Student: The target is a tail assembly chaperone from Mesorhizobium sp.: MGMTKYFVDENGGYIGGYDGAEPPAGATEVPTAPDDARQVWQDGAWSAVEDLIVVPDTISDRQFFQALAVPPYSIISQAEALAAVKTGEIPVAMTALVGLLPEASRFGAEMLLSGATEFKRAHPLTAVFGQAFGWTESQVDQFWIDASKL

The starting nanobody, numbered sequentially, is: QVQLQESGGGLVQAGGSLTLSCAVSGLTYSLNWSGWFRQAPGKEREFVAAISKVFGNTYYTDSVKGRFTISRDNAKNTVFLQMNSLKPEDTAVYYCAAPVVLLKELIRRPEAWAYWGQGTQVTVSS

Co-folded model of the target and the binder:
């Protein structure tokens, strides 16, 4: 029974497991394979899987409003989230937010909030939501991640 | 109708500590920021500190950084200001504030805040 040996490159990136085959030049043997090939070997351990979570580009309108209505966020009521998804009714806090926008931007924001089927992380209005909610950009990222699991 | 009620002010010697509290009622879901401002005699009302609802991000005016800590108890709808290493120049009426909706870049501006308490006097003697 051949014993599999596991290797990383000079940056700690996982190269693969080898059963007697020759690894690439410069590879360093490590005692275990990672749980995910994107983990990095550093200081005698694989990096945490949580460090590999990618922020989704989009979430659905249902995910967006649902996430806003449940803990830990609870920015809108659950009744408001249901109304937004069912009828496009804009929650009160977001109507107030639209009022803070430059006049030229207000109609577009209303159309997005009432009628969009998805919300993009990179949309300029998303950054405005973050400011109104008091979030950093990484916290907006976390919201998108949380919402994407719904 | 939103009501804000401050408490905890008083007289304290320089180097001392006080904790201010602000009880918030009548506002359930539009309170995304809580803030503290202060007004010394003959001066404009100035920003002291703010905290966001969900993540608890905190912001301070430079003169109080490292000495004051804003915090929030969401279950009790209460905002706190812990003031340590107090100086005579901290003497002021302290006001709790809340917005309807407020962009982060405007948190330092008193005119951007919609609701105010009656204030509590803090006096720091030398």
């Amino acid at each position: 029974m051949g014993m599999t040996k596991y290797f990383v490159d000079e940056n700690g990136g996982y190269i693969g497991g080898y059963d007697g085959a020759e690894p690439p030049a410069g590879a360093t043997e490590v005692p275990t394979a990672p749980d995910d090939a994107r983990q990095v070997w550093q200081d005698g351990a694989w990096s945490a899987v949580e460090d590999l979570i990618v922020v989704p580009d989009t979430i659905s309108d249902r995910q967006f409003f649902q996430a806003l209505a449940v803990p830990p966020y609870s920015i809108i009521s659950q009744a408001e989230a249901l109304a937004a998804v069912k009828t496009g009714e804009i929650p009160v806090a977001m109507t107030a937010l639209v009022g803070l926008l430059p006049e030229a931007s207000r109609f577009g924001a209303e159309m997005l909030l009432s009628g969009a089927t998805e919300f993009k992380r990179a949309h300029p209005l998303t950054a405005v939501f973050g400011q109104a909610f008091g979030w950093t950009e990484s916290q907006v990222d976390q919201f998108w991640i949380d919402a994407s699991k719904l | 109708q939103v009501q804000l009620q401050e408490s905890g002010g008083g007289l304290v010697q320089a180097g001392g500590s006080l904790t201010l509290s602000c009880a918030v009622s009548g506002l359930t879901y539009s309170l995304n920021w809580s803030g503290w401002f202060r007004q010394a005699p003959g001066k404009e009302r100035e920003f002291v500190a703010a905290i966001s609802k969900v993540f608890g991000n905190t912001y301070y005016t430079d003169s109080v950084k490292g000495r004051f800590t804003i915090s929030r108890d969401n279950a009790k709808n209460t905002v706190f200001l812990q003031m340590n290493s107090l100086k005579p120049e901290d003497t002021a009426v302290y006001y709790c504030a809340a917005p309807v909706v407020l962009l982060k870049e405007l948190i330092r501006r008193p005119e951007a805040w919609a609701y105010w308490g009656q204030g509590t006097q803090v006096t720091v003697s030398s």

Tutor: Every structure and binding outcome here is a computed prediction, with nothing measured experimentally.

Student: Does mutating the binder's Leu103 to Val and Glu105 to Thr improve recognition of the target?

Tutor: No, predicted recognition worsens. In the baseline's CDR3, Leu103 rests against target Gln131 and Ala132, while Glu105 grazes Gln131. The mutant has no reliable pose, and either mutation could be responsible.

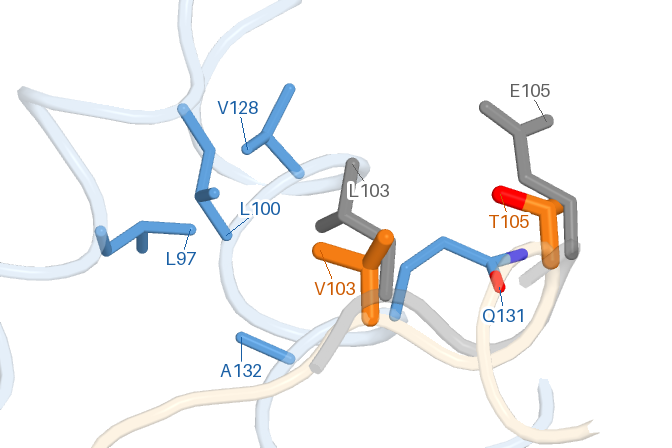
Leu103 to Val and Glu105 to Thr near target Gln131 and Ala132, with old side chains gray, new ones orange and target residues blue. Throughout, dashed lines are the polar contacts of just the one model drawn; the text follows the consensus of the predictions, so the two can differ.

Student: Is Phe55 to Ile a downgrade from the baseline?

Tutor: Yes, a predicted downgrade. Phe55, in CDR2, lies against target Tyr73, Trp135 and Gln139. With Ile, placement becomes uncertain, perhaps because a branched aliphatic chain cannot replace a flat ring among aromatic neighbors.

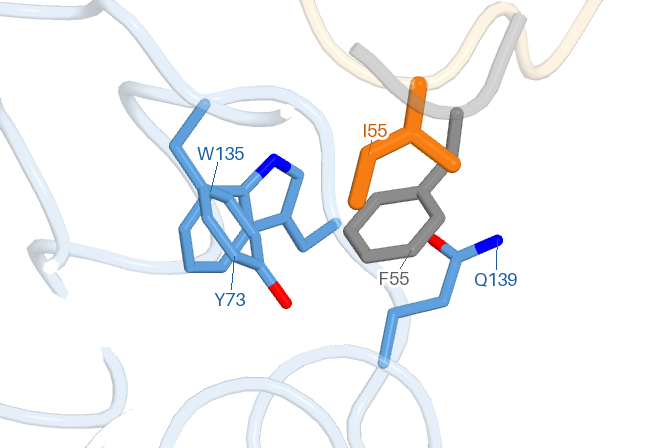
Phe55 to Ile, overlaid on the earlier pose beside target Tyr73, Trp135 and Gln139.

Student: Briefly: Tyr29 to Glu with Leu102 to Tyr, and binding?

Tutor: No appreciable predicted effect. Position 29 in CDR1 only skims the target either way. Tyr102 in CDR3 gains contact with target Leu100, but binder Val101 loses it, so the changes may offset each other.

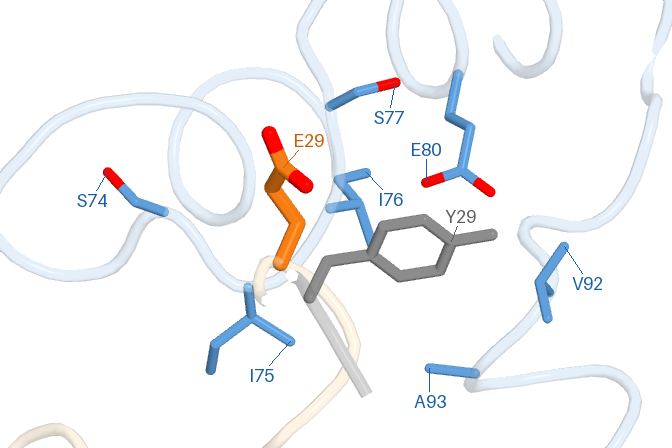
Tyr29 to Glu near target Ser74, Ile75 and Ser77.

Student: Rate Tyr29 to Ile plus Phe55 to Leu as positive, negative or null for affinity.

Tutor: Negative, the prediction says. No dependable pose emerges. Tyr29 only brushes target Ile75 in the baseline, so losing the Phe55 ring again is the likelier cause, though this pair cannot establish that.

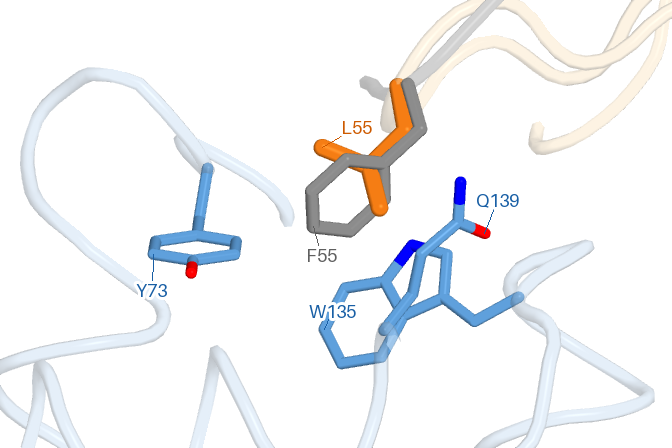
Phe55 to Leu, overlaid on the earlier pose beside target Tyr73, Trp135 and Gln139.

Student: Does binding get worse or better with Leu102 to Val and Glu111 to Asp?

Tutor: Better, as modelled, and this mutant becomes the baseline. Like Leu, Val102 grazes target Gln131 and Ala132, now also Leu100. Position 111 makes no lasting contact before or after. These contacts explain neither the gain nor which mutation supplies it.

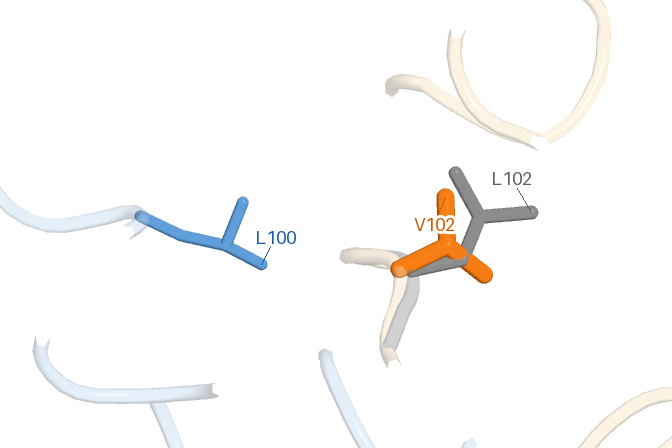
Leu102 to Val beside target Leu100.

Student: True or false: the Asn57 to Thr mutant binds less tightly than the baseline.

Tutor: True, far less tightly by prediction. Asn57 in CDR2 hydrogen-bonds to the target's Gly134 backbone and to Gln139. Shorter, branched Thr probably cannot bridge them, and the pose becomes unreliable.

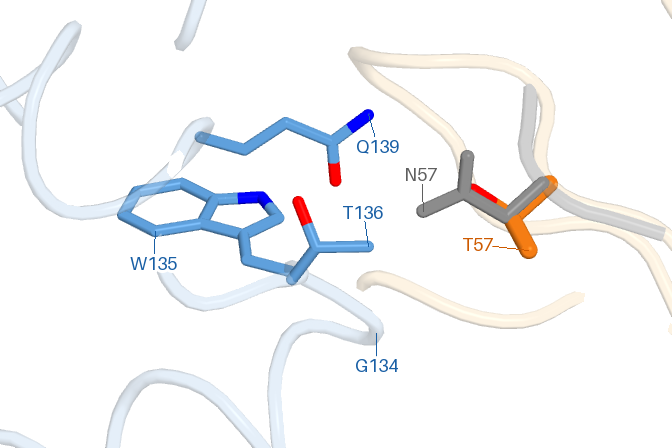
Asn57 to Thr near target Gly134 and Gln139.

Student: Does Ser52 to Thr confer improved recognition?

Tutor: Yes, predicted recognition improves, and Thr52 joins the baseline. Both residues sit against target Gly134. Glycine leaves the backbone exposed, so the added methyl may fit snugly there or steady CDR2.

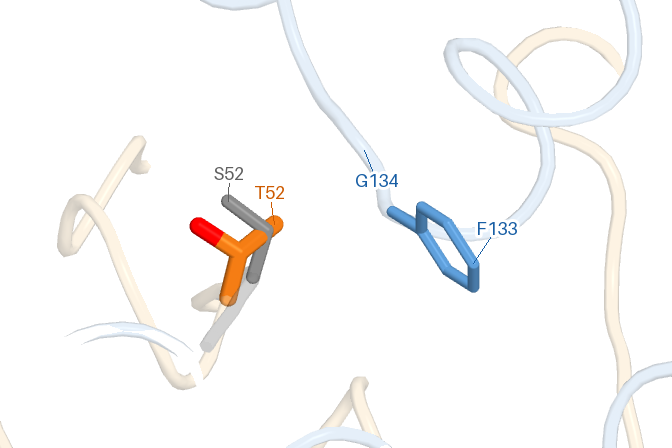
Ser52 to Thr beside target Phe133 and Gly134.

Student: Should Asn32 to Asp with Trp33 to Lys be considered a downgrade?

Tutor: Yes, a large predicted downgrade. In CDR1, Asn32 contacts target Phe133, while Trp33 covers Gly134 and hydrogen-bonds to the Ala132 backbone. The mutant finds no convincing pose. Two charges may suit this uncharged patch poorly, but their effects cannot be separated from losing the ring.

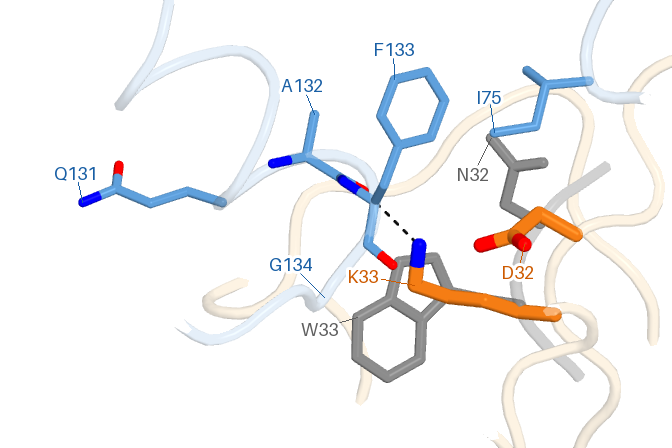
Asn32 to Asp and Trp33 to Lys near target Ala132, Phe133 and Gly134.

Student: In brief, what does Ser30 to Arg do to binding?

Tutor: Essentially nothing, in the prediction. This CDR1 position trades contact with target Ala93 for contact with Val92 and a salt bridge to Glu80. That bridge may only repay the cost of immobilizing Arg and displacing water.

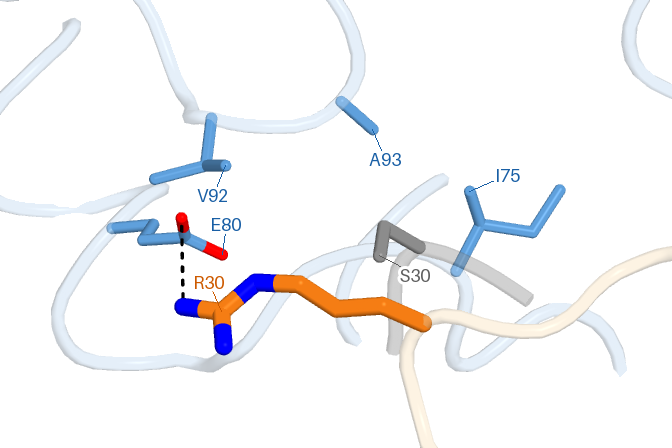
Ser30 to Arg near target Glu80, Val92 and Ala93.

Student: Is Asn57 to His with Val101 to Ile positive, negative or null for affinity?

Tutor: Strongly negative, as computed, leaving no trustworthy pose. Asn57's two hydrogen bonds are at stake, as is Val101's fit against target Ala96, Leu97 and Leu100. Either larger side chain could crowd its site.

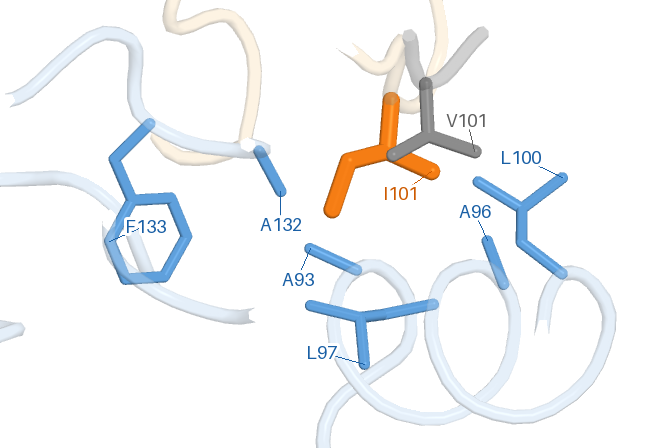
Val101 to Ile near target Ala96, Leu97 and Leu100.

Student: Can you tell me whether binding gets worse or better with Pro99 to Val and Glu105 to Asp?

Tutor: Much better, by prediction, so both enter the baseline. Neither new residue holds a steady target contact. Elsewhere, binder Val100 gains target Ala93, Ser30 gains Ile75 and Val54 gains Trp135, while Val101 leaves Leu97 and Leu103 leaves Gln131 and Ala132. Removing proline's constraint might let CDR3 settle differently, though Asp105 could also contribute.

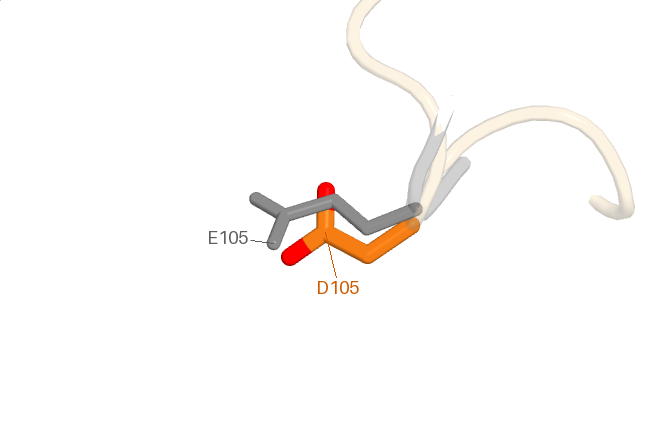
Glu105 to Asp, with no target residue near enough to draw.

Student: True or false: Phe55 to Trp weakens binding.

Tutor: False; predicted binding is roughly equal. Trp keeps target Tyr73, Trp135 and Gln139 and also reaches Gln142. An aromatic ring seems to suit this site, with extra size adding little. Phe stays.

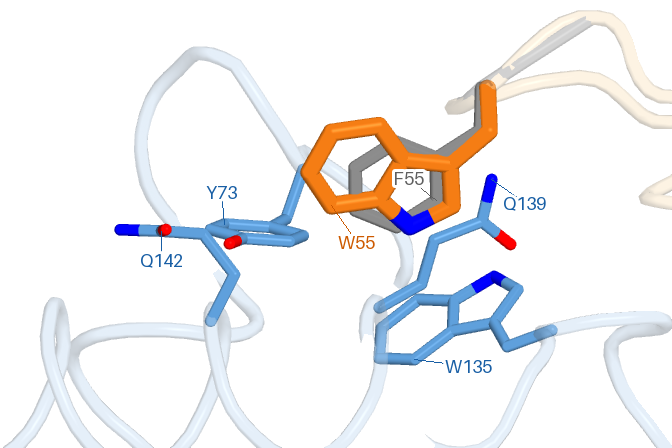
Phe55 to Trp beside target Tyr73, Trp135, Gln139 and Gln142.

Student: Does Thr52 to Val improve recognition?

Tutor: No; predicted recognition is unaffected, and Thr stays. Val meets target Gly134 just as Thr does. The two share a branched shape that Ser lacks, suggesting that shape matters here more than the hydroxyl.

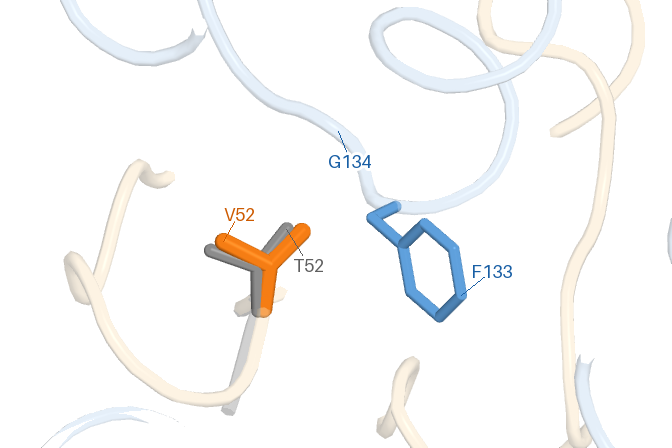
Thr52 to Val beside target Phe133 and Gly134.

Student: Is Tyr29 to Phe with Trp33 to Val a step down from the baseline?

Tutor: Yes, a steep one in the model. Position 29 shifts from target Val92 to Ile76. Val33 loses Trp's contacts with target Phe133 and Gly134, and has no side-chain donor for the Ala132 backbone. That loss probably dominates, although the mutations are not separated.

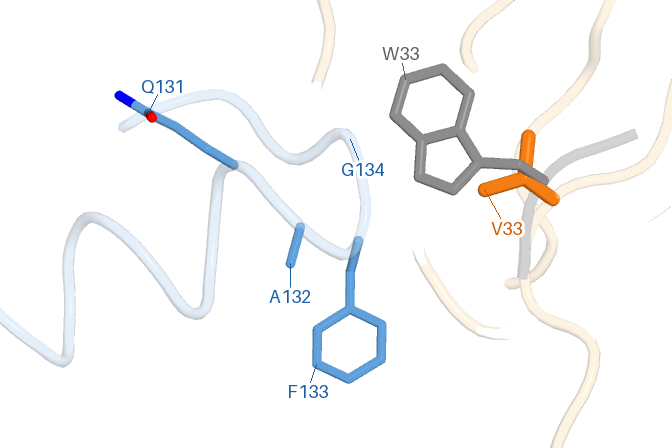
Trp33 to Val near target Ala132, Phe133 and Gly134.

Student: Briefly: Ser30 to Phe plus Phe55 to Met, and binding?

Tutor: The pair is predicted to impair it. Met55 keeps Phe's partners, but without a ring. Phe30 moves from target Ile75 to Val92, and binder Tyr29 shifts from Val92 to Ile76 and Glu80. Binder Val102 also loses its backbone hydrogen bond with target Ala132. Either mutation could be behind the decline.

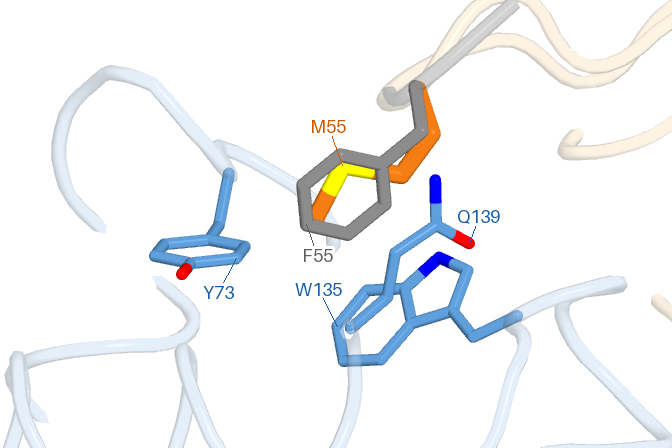
Phe55 to Met beside target Tyr73, Trp135 and Gln139.

Student: Rate Val54 to Met for affinity: positive, negative or null?

Tutor: Negative, as predicted. In CDR2, Val54 nestles among target Tyr73, Ile75 and Trp135. Met exchanges Ile75 for Pro72, and binder Lys53 loses its hydrogen bond to the target's Ser74 backbone. The longer chain may nudge the loop out of place.

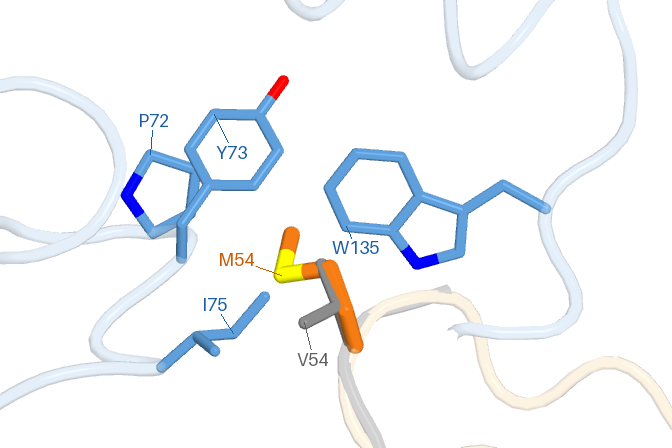
Val54 to Met near target Pro72, Tyr73, Ile75 and Trp135.

Student: Is binding worse or better with Asn57 to Gly?

Tutor: Worse, according to the model. Without a side chain, the hydrogen bonds to target Gly134 and Gln139 both vanish, and binder Ser30 also loses target Ile75. Simply making room here apparently does not help.

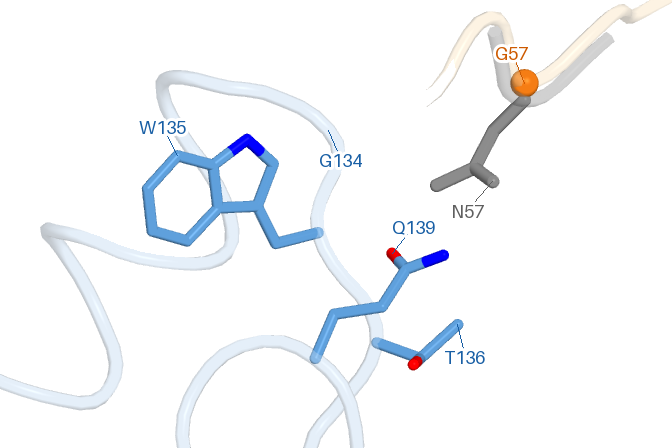
Asn57 to Gly near target Gly134 and Gln139.

Student: True or false: the Asn57 to Asp mutant binds less tightly than the baseline.

Tutor: True, it is predicted to bind less tightly. Asp keeps the hydrogen bond to target Gln139 but loses the one to Gly134. It matches Asn in size yet lacks the amide NH2, which probably donates to that backbone carbonyl.

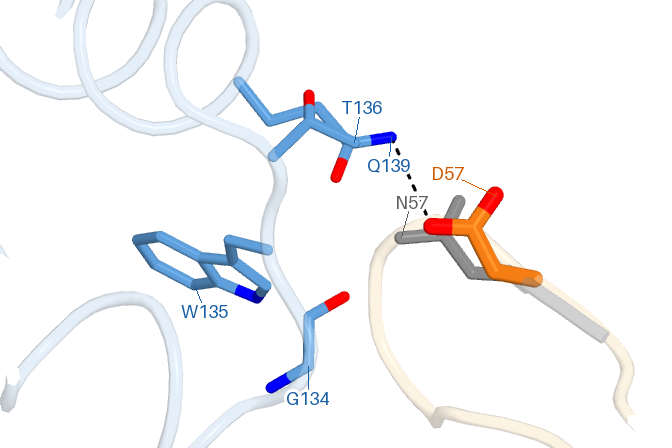
Asn57 to Asp near target Gly134 and Gln139.

Student: Which design comes out best overall?

Tutor: The one combining Ser52 to Thr, Pro99 to Val, Leu102 to Val, Glu105 to Asp and Glu111 to Asp. Its predicted binding is far better than the starting design's, and its interface is modelled with confidence.

Its sequence is: QVQLQESGGGLVQAGGSLTLSCAVSGLTYSLNWSGWFRQAPGKEREFVAAITKVFGNTYYTDSVKGRFTISRDNAKNTVFLQMNSLKPEDTAVYYCAAVVVVLKDLIRRPDAWAYWGQGTQVTVSS

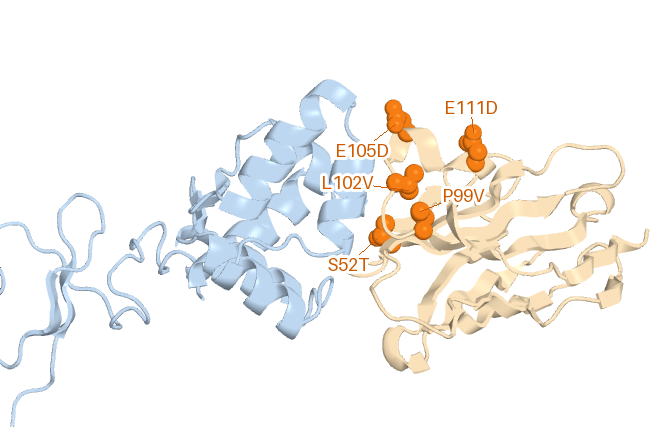
The final complex, with the target pale blue, the binder pale orange and side chains that differ from the start as orange spheres.

Student: What does this target want from a binder?

Tutor: The predictions favor hydrogen bonds to the backbone of target Ala132 to Gly134, surrounded by close hydrophobic packing. Binder Trp33 and the Val102 backbone bond to Ala132. Binder Tyr59 and Asn57 bond to Gly134, with the Asn amide also reaching target Gln139.

In CDR2, they favor small, branched Thr or Val at 52, compact Val at 54, and Phe or Trp at 55 against target Tyr73 and Trp135. In CDR3, Val100, Val101 and Leu103 cover the target's helical patch of Ala93, Ala96 and Leu100. Val99 with Asp105, and Val102 with Asp111, are favored as pairs.

They argue against replacing Asn57, lengthening Val54 or removing the ring at 55, and probably against losing Trp33. Extra contacts, such as a salt bridge from binder position 30, bring no predicted gain by themselves.